# Substitutions in a minibinder against a bacterial zinc-ribbon domain-containing protein

The binder covers a short strand of its target, a bacterial zinc-ribbon domain-containing protein, together with neighbouring arginine-bearing loops and the end of a helix. It is a 64-residue minibinder that meets this surface mainly through its first strand and first helix.

Target sequence: MKLFSCECCAQPLFFENTRCESCHHEVGYLHKQADLTALNPAEAPGKWYPMEPGLEDQVHVYCANHQYDACNWLLGPQEAAEGPYCYACQFNRTIPDLSDPHNLERWRKIEVAKHRLFHALIRLDLPMVSRREDPENGLAFDFLDDAPDGSAPVMTGHDNGLITLAVREADDDQRERMRVEMGEYYRTLLGHFRHEIGHYFWNVLIRDRRRLERCRAVFGDDRQDYQEALKAHYAKPPSENWRETHVSVYAASHPWEDFAETWAHYLHIVSTLETAWLYGIAIAPQTPEAAQYSTPALSGNPYRTLGFDEIMNAWLPLSMAVNSLNRSMGLQDFYPFVLTGAIRQKLAFIHDVIRETQQSRDAQRQDQSERAALTMSEGHAAE

Starting binder sequence: MKYFVNFYNKGGKPYALIFQVSDDGSDPVDEVFFPLEDYNLDDIYRMDNDELEELFERFKRENS

Every structure and outcome here is computed, and none comes from a measurement. Each candidate is made from, and compared with, the best design so far, called the reference.

1. K2I ranks worse than the starting design. Lys2, early in the binder's first strand, hydrogen-bonds to the backbone of target Ala81, whereas isoleucine only grazes Ala81 and Glu82. Losing the side-chain donor probably accounts for the decline, although binder Phe19 also loses contact with target Pro84.

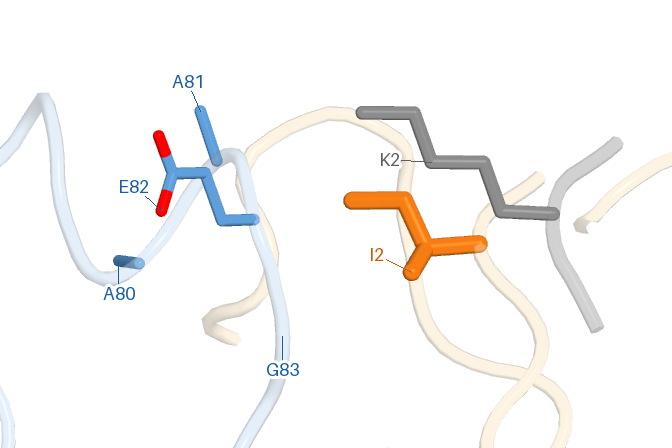
K2I beside target Ala81 and Glu82, with the old side chain in gray, the new one in orange and target residues in blue. Here and below, any dashes link polar atoms that lie close in one sampled model; only those that persist from model to model count as bonds in the text.

2. Y8W leaves predicted binding about the same, and the reference is unchanged. Tyr8, in the binder's first strand, rests against target Ile95, and tryptophan extends this contact to Asp97 and Leu98. Binder Phe19 again parts from target Pro84. The larger ring reaches more of the target without a net benefit.

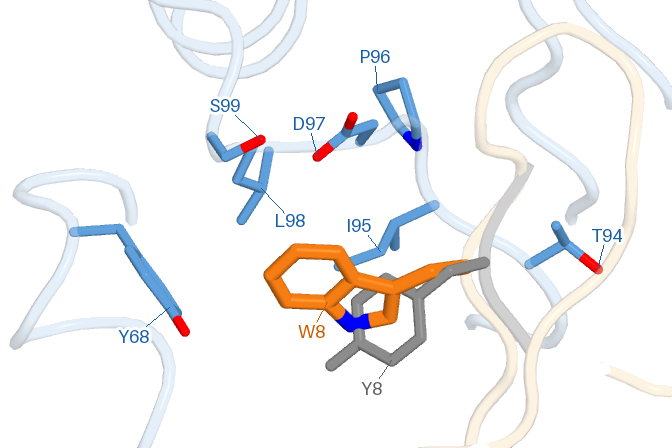
Y8W with target Ile95, Asp97 and Leu98.

3. N6I is predicted to strengthen binding and enters the reference. This first-strand position gives up hydrogen bonds to target Tyr85 and Arg132 for nonpolar contact with Ile95. A β-branched, hydrophobic side chain plausibly suits both the strand and that neighbour. Binder Phe19 loses target Pro84 here too, so that loss says little about the outcome.

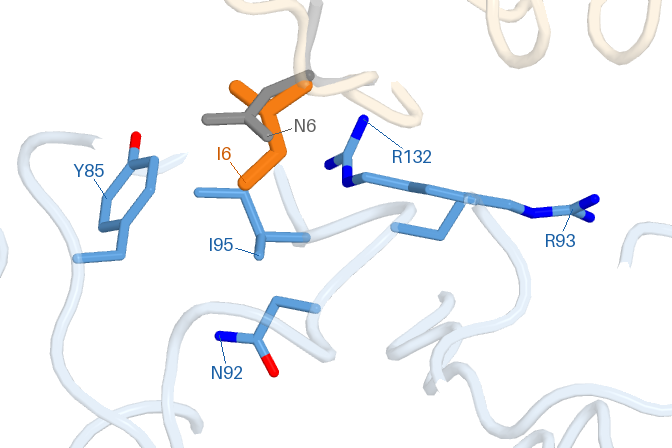
N6I among target Tyr85, Ile95 and Arg132.

4. V5E+N9M+G25Y comes out behind in the prediction. In the binder's first strand, Glu5 keeps the backbone hydrogen bond to target Arg132 and adds a salt bridge, while Met9 retains backbone pairing with target Ile95 and Asp97. In a binder loop, Tyr25 brushes target Ala80 alone, where glycine also skimmed Gly83 and Pro84. The adjacent binder Asp24 loses its backbone hydrogen bond to target Ala81. That loss may outweigh the new salt bridge, but the three effects cannot be separated.

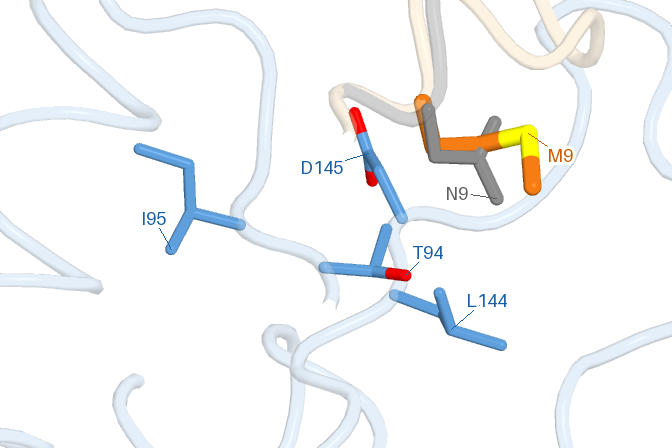
N9M near target Ile95, Leu144 and Asp145.

5. F7Y ranks far worse. Phe7, central in the binder's first strand, pairs its backbone with target Arg93 and Ile95 and lays its ring against Arg93 and Thr94. With tyrosine, the binder cannot be placed reliably. The added hydroxyl may be poorly accommodated, but there are no dependable contacts to show how.

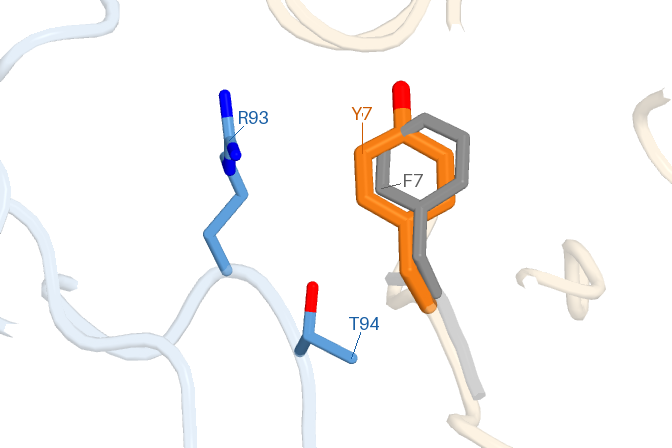
F7Y at target Arg93 and Thr94.

6. With F7E, predicted binding is much weaker, and the binder's position is again uncertain. Glutamate might seem a natural partner for target Arg93, but the result suggests that charge cannot replace the ring's broad nonpolar face.

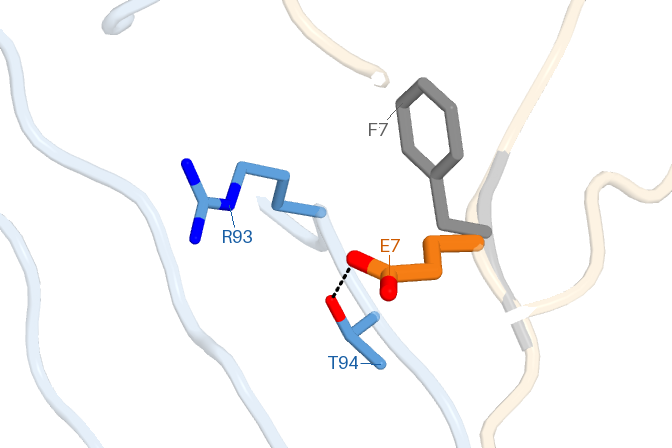
F7E at target Arg93 and Thr94.

7. N9F decreases predicted affinity. Like asparagine, phenylalanine at this first-strand position pairs with the backbone of target Ile95 and Asp97 and touches Leu144, so these contacts do not explain the decline. Together with candidate 4, the result may reflect a preference for a small polar side chain.

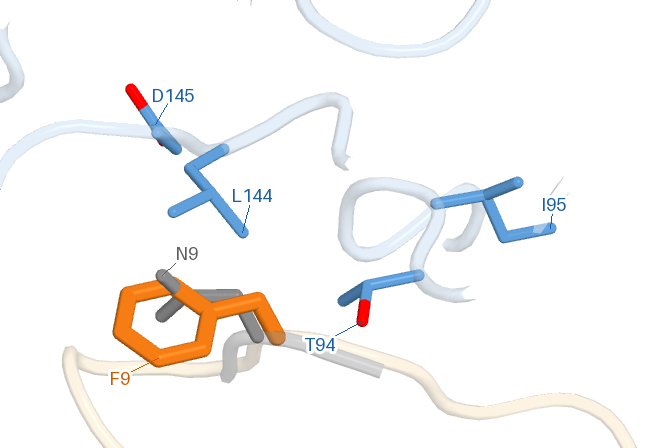
N9F near target Ile95, Leu144 and Asp145.

8. Y8I comes out ahead in the prediction and joins N6I in the reference. Binder Tyr8 lies against target Ile95 and Leu98 in the preceding reference, while isoleucine meets Ile95 and Asp97. Since tryptophan brings no gain at this position, isoleucine's compact shape and preference for strands are likelier explanations than reach.

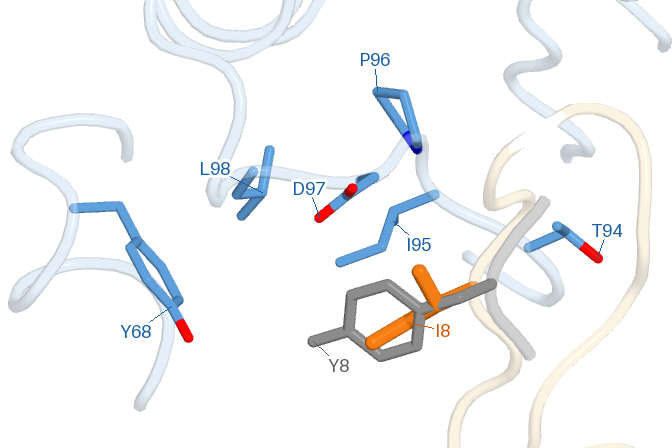
Y8I with target Ile95, Asp97 and Leu98.

9. P28I+D42E+R46H increases predicted affinity, and all three substitutions are carried forward. Binder Pro28, in a loop, has no consistent partner, whereas isoleucine reaches target Pro84. In the binder's first helix, Glu42 preserves the salt bridge to target Arg93, and His46 keeps contact with target Pro135 while adding Arg132. Binder Phe4 also shifts from target Glu82 to Tyr85 and Arg132. Broader packing around the paired strands may explain the gain, though no single substitution can be credited.

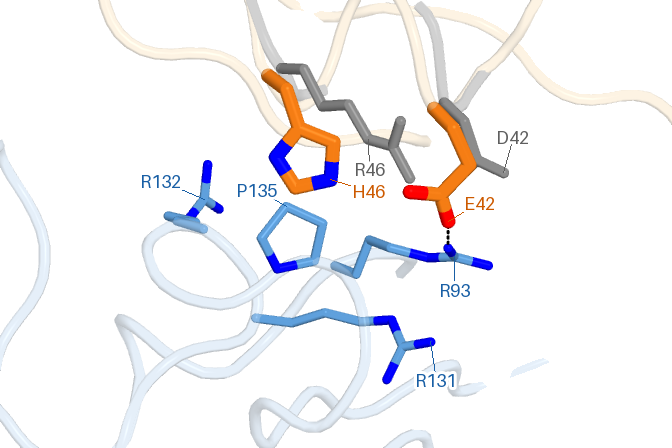
R46H and D42E with target Arg93, Arg131, Arg132 and Pro135.

10. F7Y, now made in the updated reference, is predicted to weaken binding. The penalty is smaller than in candidate 5, and tyrosine keeps both the backbone pairing and the ring contacts with target Arg93 and Thr94. The intervening substitutions may help hold the binder in place. The contacts do not account for the remaining cost, which could come from partly burying the hydroxyl.

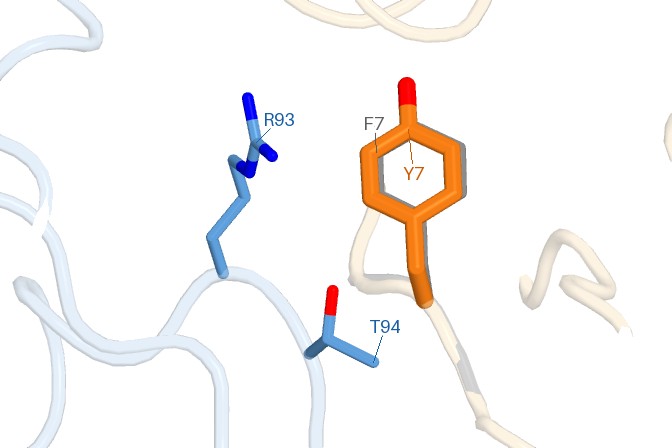
F7Y beside target Arg93 and Thr94.

11. I6N+F7Q+Y45S falls far behind in the prediction. Binder Ile6 rests on target Tyr85 in this reference, and asparagine makes only glancing contact. Binder Gln7 keeps the backbone pairing but no longer lies against target Arg93. In the binder's first helix, Ser45 still touches target Arg93 and gains a backbone hydrogen bond to Arg132, but loses tyrosine's packing with Arg131 and Arg132. Binder Phe4 also leaves target Tyr85 and Arg132. Removing so much nonpolar surface probably outweighs a new salt bridge from binder Asp43 to target Arg93.

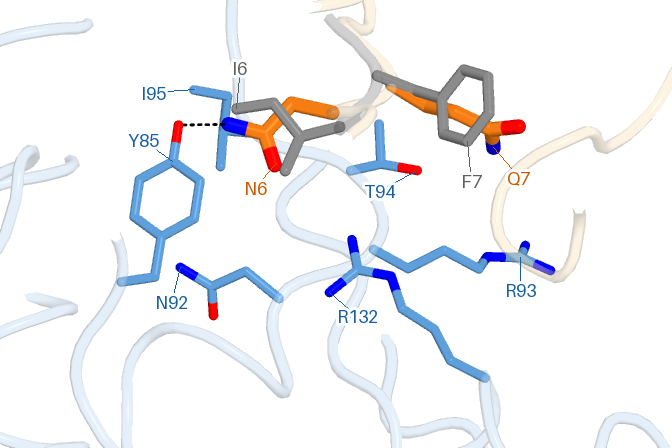
F7Q and I6N among target Tyr85, Arg93, Thr94 and Ile95.

12. G11K+L17N+F19L ranks about level with the reference and is not kept. In a binder loop, Lys11 settles against target Pro148, which glycine scarcely reaches. In the binder's second strand, position 17 has no stable target contact before or after, and Leu19 preserves the contact with target Tyr85. Target Lys47 exchanges binder Ser26 and Asp27 for Asp24, and binder Ile28 loses target Pro84. These gains and losses may cancel, or each may matter little.

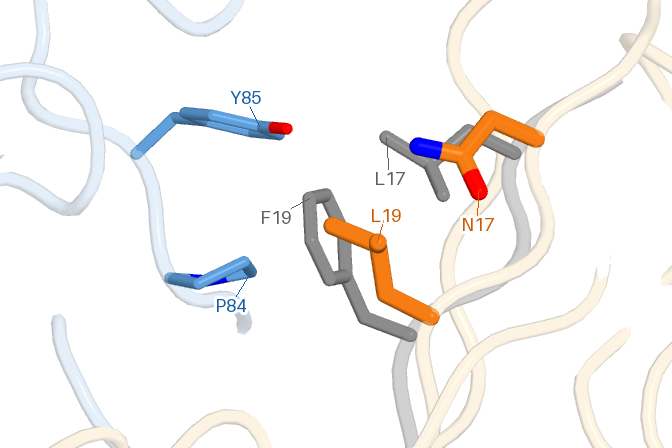
F19L and L17N with target Pro84 and Tyr85.

13. K2M+F7M+Y45P sharply decreases predicted affinity. Binder Met2 loses the hydrogen bond to target Ala81, while Met7 retains phenylalanine's partners. Binder Pro45 touches only target Arg93 and, lacking a backbone amide hydrogen, may disturb the helix. Target Arg132 also loses its contact with binder Phe4 and its hydrogen bond to the backbone of binder Val5. Disruption around this arginine is a plausible cause, but the substitutions are not tested separately.

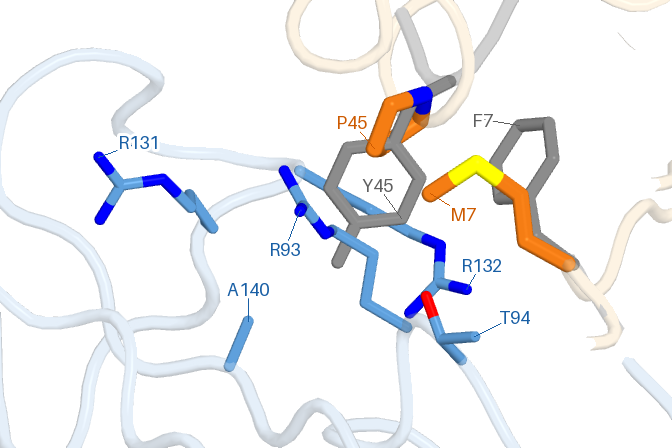
F7M and Y45P with target Arg93, Thr94, Arg131 and Arg132.

The best design overall is candidate 9, carrying N6I+Y8I+P28I+D42E+R46H. It ranks far better than the start, and its interface is predicted with confidence.

Final binder sequence: MKYFVIFINKGGKPYALIFQVSDDGSDIVDEVFFPLEDYNLEDIYHMDNDELEELFERFKRENS

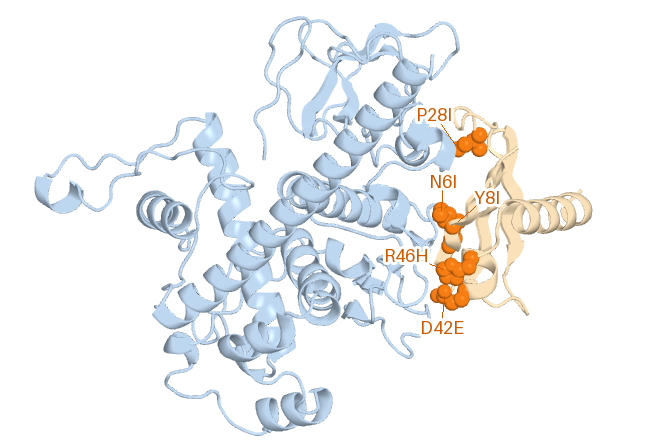
The final complex, with the target in pale blue, the binder in pale orange and the side chains that differ from the start as orange spheres.

Against this target, the predictions favor a binder strand whose positions 7 and 9 pair with the backbone of target Arg93, Ile95 and Asp97. Along that strand they prefer phenylalanine at 7, flanked by β-branched, hydrophobic isoleucines at 6 and 8, with hydrogen-bonding lysine at 2 and asparagine at 9. Around target Arg93 and Arg132, the favored binder places an acidic side chain at 42 and rings at 4, 45 and 46, while its Ile28 covers target Pro84, although none of these is tested alone.

The predictions disfavor tyrosine or glutamate at binder position 7, a bulky ring at 9, loss of the donor at 2, and combinations that remove both Phe7 and Tyr45. An extra contact or salt bridge does not by itself ensure stronger predicted binding.